# Binding around a loop arginine of a rhodanese domain protein

An arginine on a proline-rich loop was the most distinctive residue of this site, offering a charged tip, a long stem to pack against and a backbone available for hydrogen bonding. The target was a rhodanese domain-containing protein from Alphaproteobacteria, and the binder was a 94-residue minibinder. All structures and outcomes here were computed, so statements about binding are predictions with no experimental affinity data behind them.

Target sequence: MPRRRLAFLASALLLLAGAGEEVGWPEGGGFRTDDYRAPTPLTVPGGRTIDTQEARALFERRGAVWMDVLPAARRPEGLAPGALWRPSPRLGIPGSLWLPEAGGGALSPAVEAWFRDTLAGATGGDLGRPVVFYCLADCWRSWNAAKRAAGWGHREVLWYRDGTDGWEAAGLPTEVLHPAPGGP

Starting binder: MSKEERDEEIKEYGEEYLGLSEKQWNLLLAMLDEEEKEIAERIIEAAKDEEEAEKIPVRFEDGLLRLEYEGEILVIAIDEKTGELLGSAIEKAQ

In silico complex, binder last:
């Protein structure tokens, strides 16, 4: 077996980005449909942005629905033809439902129904039940999902913009999540 | 070997030979299914002999770590920019 270490992974991954740079989004511009890992606006239409302190307080009080919308990793192009790709499970905020396809800008009817039905089930059909959407910092998937839920009439849509990047930086616990049932 | 013993061996092997962080280890154990863990166990067992360990091909190219043993390749995909474990696969050696 290899005695070689993957030490260069840590070194190669010291990325010092200008994190927090805001990007504008056209008024009435709809959902983002590509390049999802990029700086986001500070606000989301129909929802309210929360930070890690508020997210922690909500988590401790219980009563909000938590939706993790980070997608499963895409199949790498370098895999042998025919190899079965198995994306990793997600380390997310404990008790979250993970909907890896729900944060796309253009959803198929099947994915949209799954997202809507899962959200309705989790909220008990109560449009006033608080729902927190998150993924990572600089991750448009949670912005899309929050906007879409607000468009469906949910009145307490909370967008946790920093996502698990902020959560982990605060030393808060995560758990392994598996996709919610019924997904595509 | 019990599942707990196997998981501990995979963790020990990865820390000593692959340099993975504790977070990466917890995710790796959750990521690999039973077939993949069985392949990993066979690789680790073969690697306990230092001479045999040097004969086991290890490749890391384009974010894909490949560990080959007895015609099977355990593939661990890693985001080269972030170090995140992205997923896994089994390939057959040609």
């Amino acid at each position: 077996m290899p005695r070689r270490r993957l030490a260069f992974l840590a070194s190669a991954l010291l990325l010092l980005a200008g994190a927090g740079e805001e990007v504008g989004w056209p008024e009435g511009g709809g959902f983002r449909t590509d390049d999802y890992r990029a700086p986001t606006p500070l606000t989301v239409p129909g929802g309210r942005t929360i930070d890690t302190q508020e997210a922690r307080a909500l988590f401790e009080r219980r009563g909000a629905v938590w939706m993790d919308v980070l997608p499963a990793a895409r199949r790498p192009e370098g895999l042998a033809p025919g190899a079965l790709w198995r994306p990793s499970p997600r380390l997310g905020i404990p008790g979250s439902l993970w909907l890896p396809e729900a944060g796309g800008g253009a959803l198929s009817p099947a994915v949209e129904a799954w997202f809507r039905d899962t959200l309705a089930g989790a909220t008990g059909g109560d449009l006033g039940r608080p729902v927190v959407f998150y993924c990572l910092a600089d991750c448009w998937r949670s912005w899309n999902a929050a906007k879409r839920a607000a468009g469906w009439g949910h009145r307490e849509v909370l967008w946790y913009r920093d996502g698990t990047d902020g959560w982990e930086a605060a030393g808060l616990p995560t758990e392994v999540l598996h996709p919610a049932p019924g997904g595509p | 070997m019990s599942k707990e013993e196997r998981d501990e061996e995979i963790k020990e092997y990865g820390e000593e030979y692959l340099g993975l962080s504790e977070k990466q280890w917890n995710l790796l154990l959750a990521m690999l299914d039973e077939e993949e863990k069985e392949i990993a166990e066979r690789i680790i067992e073969a690697a306990k002999d230092e001479e045999e360990a040097e004969k086991i091909p290890v490749r890391f190219e384009d974010g894909l770590l490949r560990l080959e043993y007895e015609g099977e390749i355990l593939v661990i995909a890693i985001d080269e920019k972030t170090g995140e474990l992205l997923g896994s696969a089994i390939e057959k050696a040609q």

In the starting model, the binder's D33 and E36 formed salt bridges with that arginine, target R86. The binder's fourth strand paired with the backbone of the same loop, while its first helix lay against the target's amino-terminal segment. Each trial was compared with the parent sequence, the best design up to that point.

## The binder's helices

Trial 1 changed the binder's L to Q at position 18 and E to Y at position 80, and was expected to leave binding about the same. L18, in the first helix, had packed against target L6, whereas the polar glutamine found no stable partner. Neither residue at loop position 80 held a contact. The binder shifted and lost other interactions, including that of Y17 with target R3, which suggested that these helix contacts were dispensable.

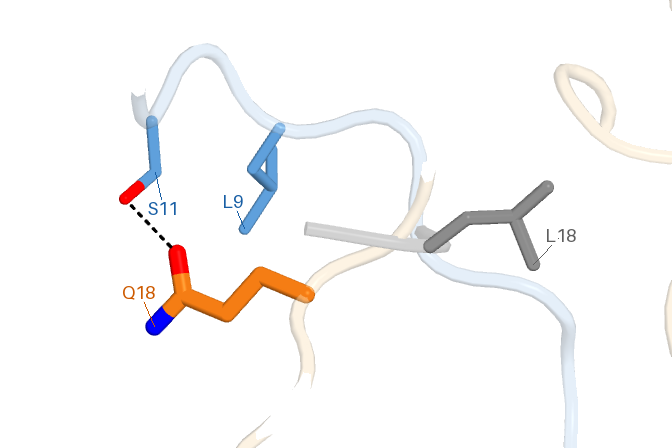
The mutation L to Q at position 18 near target L9 and S11, with the old binder laid onto the new pose, the old side chain gray, the new one orange and target residues blue. Dashes in these pictures mark polar contacts in a single prediction; some don't hold up in repeat predictions, and the text doesn't count them.

Trial 2 combined Y to H at position 17 with E to K at position 36, for no expected change in binding. The histidine gave up the tyrosine's packing on target R3, and the binder moved. In the third helix, the lysine put a positive charge beside target R86 where a salt bridge had been. Such a reversal is normally unfavorable, and the contacts did not explain why it was tolerated.

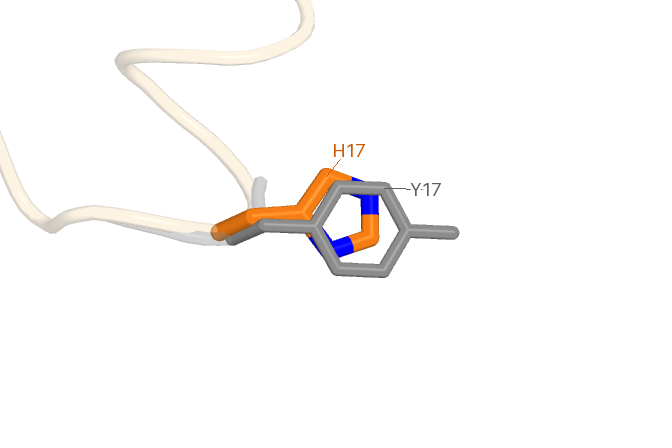
The mutation Y to H at position 17, with the old binder laid onto the new pose and no target residue near enough to draw.

In trial 3, I to H at position 43 and A to S at position 53 were expected neither to help nor to hurt. These positions, in the third and fourth helices, had no lasting contact with the target before or after.

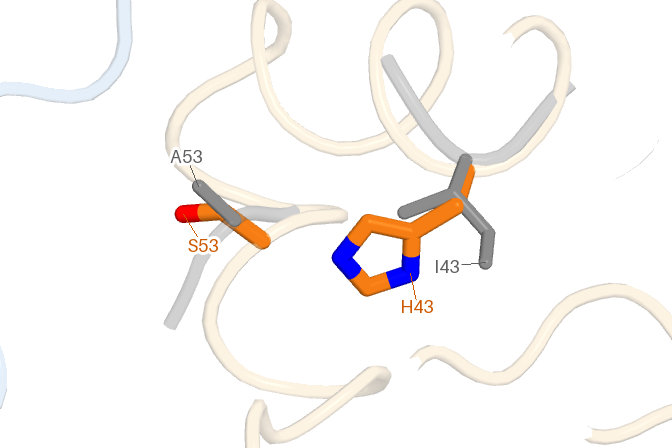
The mutations I to H at position 43 and A to S at position 53, with the old binder laid onto the new pose and no target residue within drawing range.

## The fourth strand and nearby loops

Trial 4 introduced L to T at position 85 and G to Q at position 87, a pair expected to hurt binding greatly. The backbone of binder L85 had hydrogen-bonded to target S88, and binder G87 had just grazed the target loop from W85 to S88. The variant could not be placed reliably on the target. A glutamine may have crowded the paired backbones, although the threonine could also have been responsible.

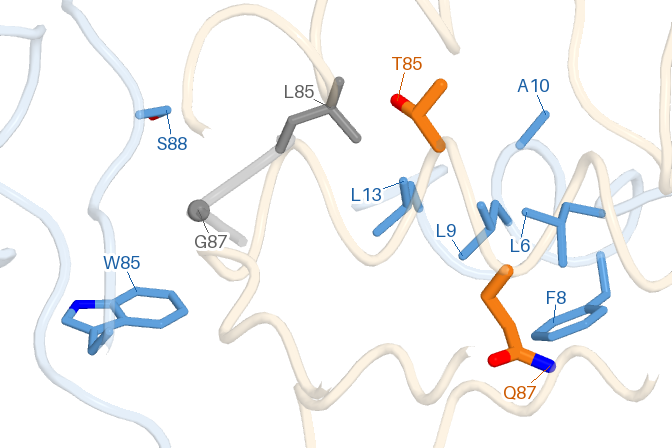
The mutations L to T at position 85 and G to Q at position 87, laid onto the parent's pose, with target residues including F8, L9, W85 and S88.

Trial 5 made K to H at position 81 and G to I at position 83, and was expected to hurt a great deal. Both lay in the loop leading into the fourth strand. Binder K81 had only brushed target A12, L13 and L15, and G83 had no regular partner, yet the variant had no dependable binding position. Glycine permits backbone angles that isoleucine resists, so the loop's shape may have suffered.

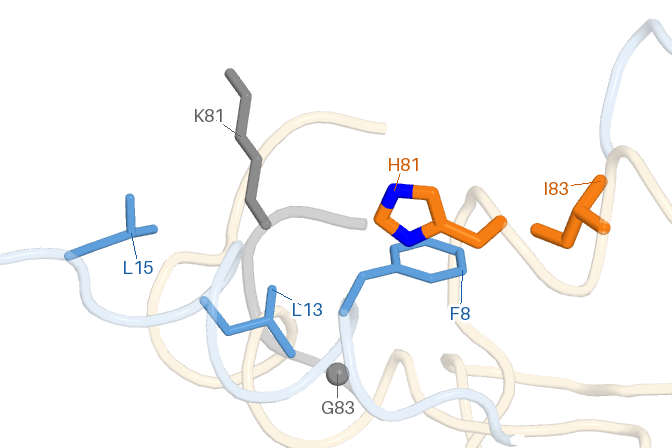
The mutations K to H at position 81 and G to I at position 83, laid onto the parent's pose near target F8, L13 and L15.

Trial 6 brought A to V at position 30, L to Y at position 86 and I to V at position 90, with little expected effect. Binder V30 packed on target P89, which the alanine had hardly reached, while position 90 stayed marginal. The tyrosine kept the leucine's packing on target A73 and its backbone pairing with target S88, and also reached target P76 and W85. However, the binder shifted and lost packing on target R3, L6 and L91, perhaps offsetting those gains.

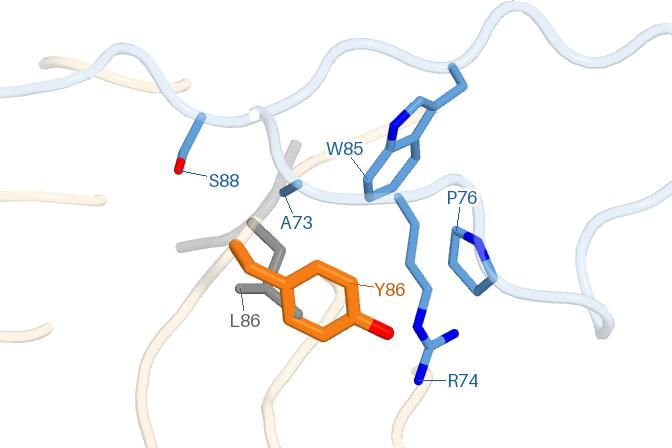
The mutation L to Y at position 86, with target A73, R74, P76, W85 and S88.

In trial 7, D to L at position 33 and A to K at position 89 were expected to hurt severely. Leucine could not replace the salt bridge from binder D33 to target R86, and lysine put a long, charged chain where binder A89 had rested against target L79. No convincing complex emerged. Either mutation could have caused this.

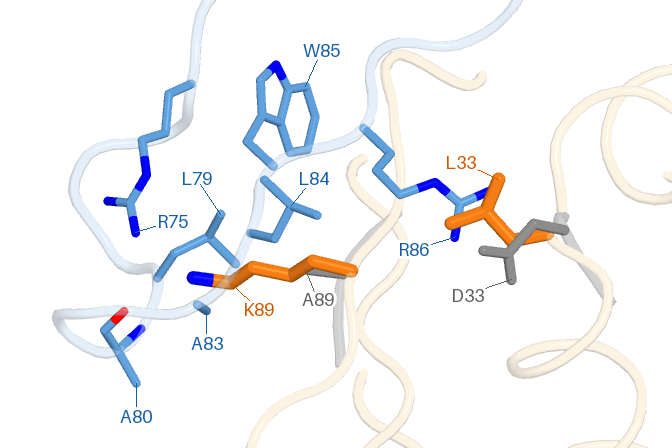
The mutations D to L at position 33 and A to K at position 89, laid onto the parent's pose, with target residues including L79, W85 and R86.

## The rim of the interface

Trial 8 changed E to Q at position 50 and E to K at position 54, both in the fourth helix, and was expected to make no real difference. The neutral glutamine lost the salt bridge from binder E50 to target R3, and the binder shifted. Position 54 held no contact in either form. The bridge apparently contributed little, as is common for exposed charge pairs.

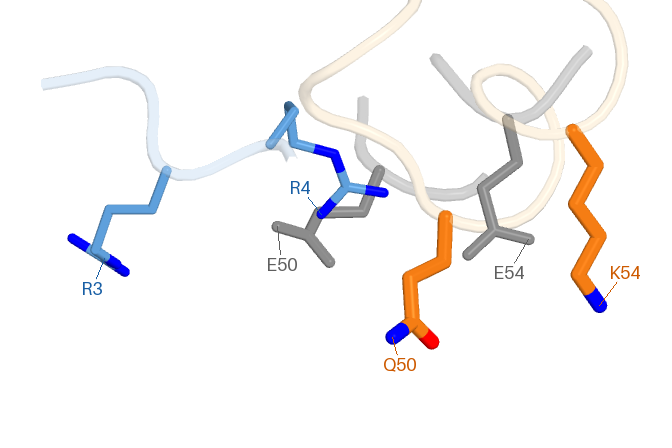
The mutations E to Q at position 50 and E to K at position 54, with target R3 and R4.

Trial 9 combined K to Y at position 81, L to Q at position 86 and G to S at position 87, and was expected to hurt substantially. In a shifted complex, the tyrosine packed into a new patch that included target Y36, R37 and L70. The glutamine lost the leucine's packing on target A73 and its backbone pairing with target S88, though it still hydrogen-bonded to that residue. The serine bonded to the backbone of target L84, while the binder's L27 and M31 lost packing around target P89 and L91. The new contacts seemingly could not compensate for the disturbed strand pairing.

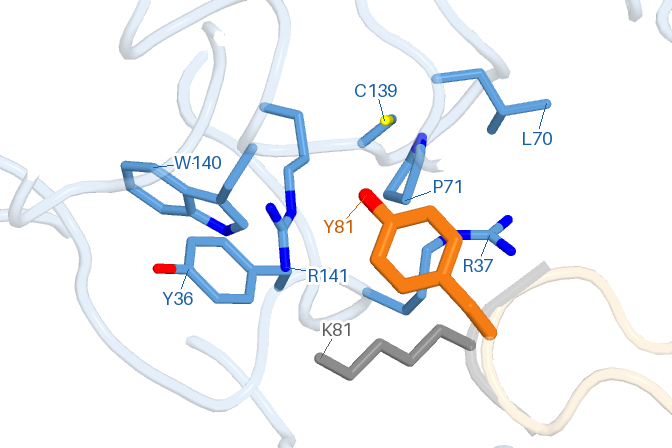
The mutation K to Y at position 81, with the old binder laid onto the new pose and target residues including Y36, R37, L70 and R141.

For trial 10, with A to T at position 47, E to Q at position 50 and E to M at position 84, expected binding was essentially unchanged. The threonine lost a glancing contact with target M1, the methionine gained one with target L136, and the binder moved. The salt bridge to target R3 again disappeared without evident cost.

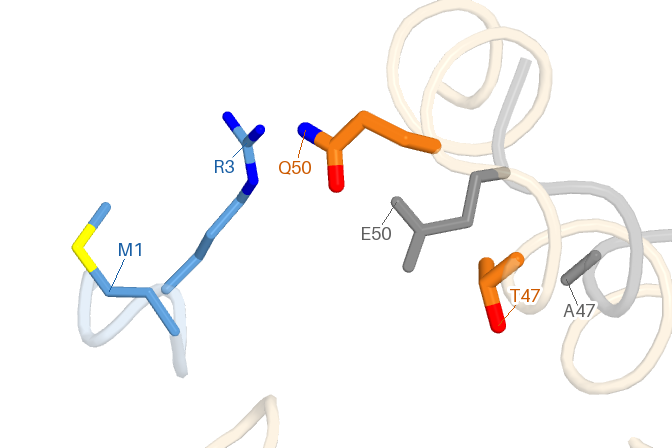
The mutations A to T at position 47 and E to Q at position 50, with target M1 and R3.

Trial 11 made R to Y at position 6 and E to K at position 15, and was expected to be neutral. Neither first-helix position engaged the target before or after. The binder's Y17 and L18 lost their packing on target R3 and L6, another sign that this edge was forgiving. The starting design remained the parent sequence.

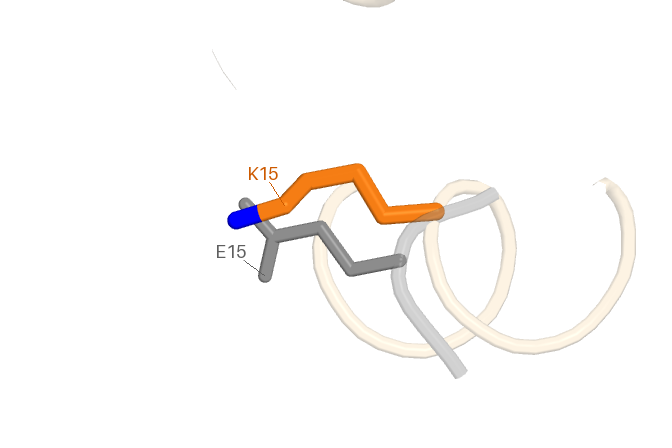
The mutation E to K at position 15, with the old binder laid onto the new pose and no target residue close enough to show.

## Around the arginine loop

Trial 12 paired E to D at position 35 with S to A at position 88, and was expected to help. Position 35, in the third helix, stayed out of contact, and the alanine kept the serine's backbone pairing with target R86. Elsewhere, binder E84 gained a salt bridge with target R37, while binder M31 lost a backbone hydrogen bond to target R86. The mutated residues' own contacts did not explain the gain. Both mutations entered the parent sequence.

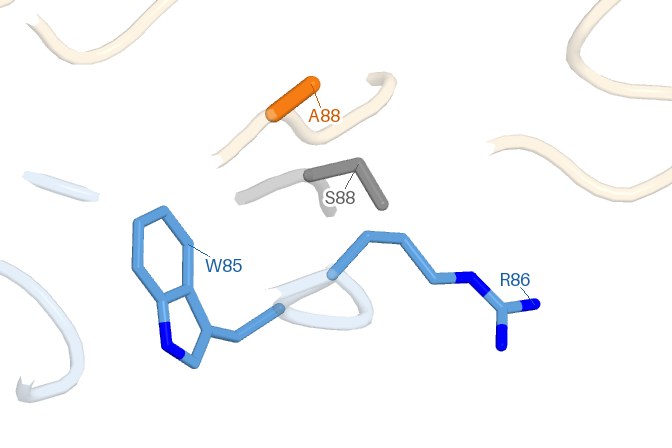
The mutation S to A at position 88, with target W85 and R86.

Trial 13 made L to E at position 65, A to S at position 88 and I to V at position 90, with no appreciable change expected. In the second strand, the glutamate lost the leucine's packing on target L6, while position 90 still only skimmed target A83. The restored serine paired with target R86 as the alanine had, suggesting that either small residue suited this backbone interaction. The parent sequence was retained.

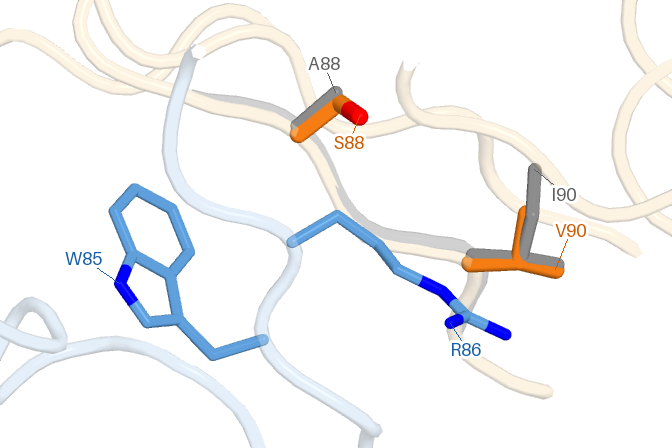
The mutations A to S at position 88 and I to V at position 90, with target W85 and R86.

In trial 14, L to F at position 65, R to N at position 66 and L to F at position 86 were expected to hurt heavily. Binder F65 traded packing on target L6 for a faint touch on target L9, and the shorter N66 lost the arginine's hydrogen bond to the backbone of target G78. Binder F86 kept the strand pairing and packed on target A73, P76 and W85, much like the tolerated tyrosine of trial 6. Suspicion therefore fell on the second strand, though no mutation was isolated.

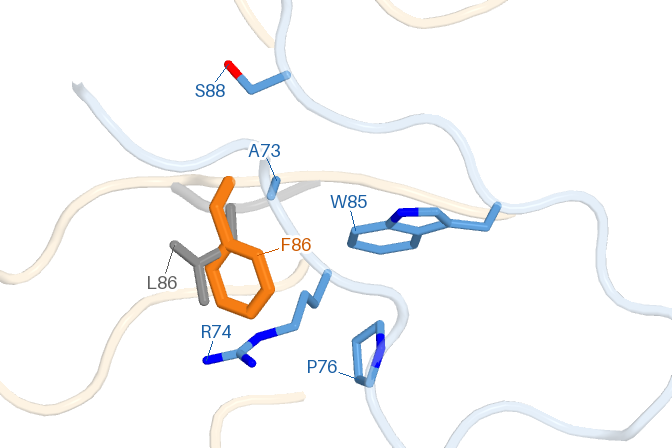
The mutation L to F at position 86, with target A73, R74, P76, W85 and S88.

Trial 15 introduced M to P at position 31, A to V at position 40 and E to K at position 54, which together were expected to help. Binder M31 had packed on target R86, S88 and P89, whereas the proline lay against target R86, P87 and P89. Its neighbors A30 and L32 gained packing on target P89 and R86, respectively, although the binder's L85 and L86 each lost a hydrogen bond to target S88. Positions 40 and 54 stayed out of contact. Proline may have stiffened the binder loop in a complementary shape, but the gain belonged to the whole set, which was carried forward.

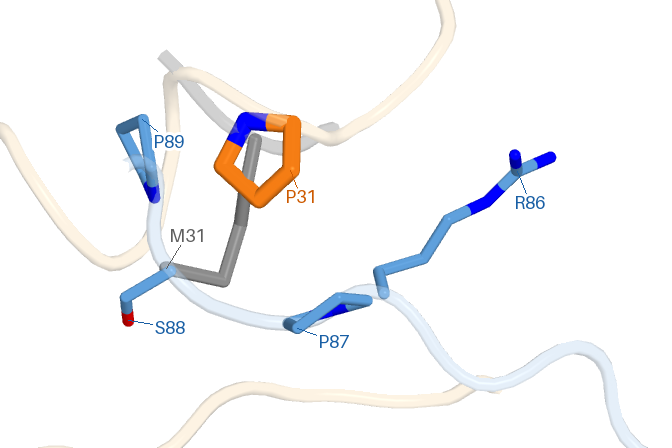
The mutation M to P at position 31, with target R86, P87, S88 and P89.

## The whole interface

The best design was that of trial 15, which also carried both mutations from trial 12. It had a confidently modelled interface and was predicted to bind far better than the starting design.

Final binder: MSKEERDEEIKEYGEEYLGLSEKQWNLLLAPLDEDEKEIVERIIEAAKDEEEAKKIPVRFEDGLLRLEYEGEILVIAIDEKTGELLGAAIEKAQ

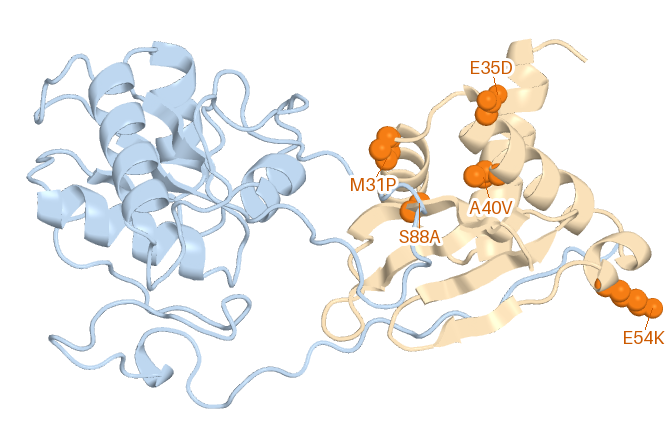
The whole final complex, with the target pale blue, the binder pale orange and side chains that differ from the start as orange spheres.

The predictions favored a binder whose positions 86 and 88 paired backbone to backbone with target S88 and R86. Leucine or tyrosine suited position 86, and alanine or serine suited position 88. Around that strand, the best design placed acidic D33 and E36 against target R86, compact nonpolar A30 and P31 against target P89, and a small A89 against target L79. Its R66 reached the backbone of target G78, and its K81 and E84 formed salt bridges with target D35 and R37. Contacts with the target's amino-terminal segment were more negotiable, as was the charge at binder position 36.

The predictions argued against replacing the binder's glycines at 83 and 87, putting glutamine at 86 or lysine at 89, and giving up D33, R66 or K81. Each of these changes appeared only alongside others, so the warnings applied most firmly to the combinations tried.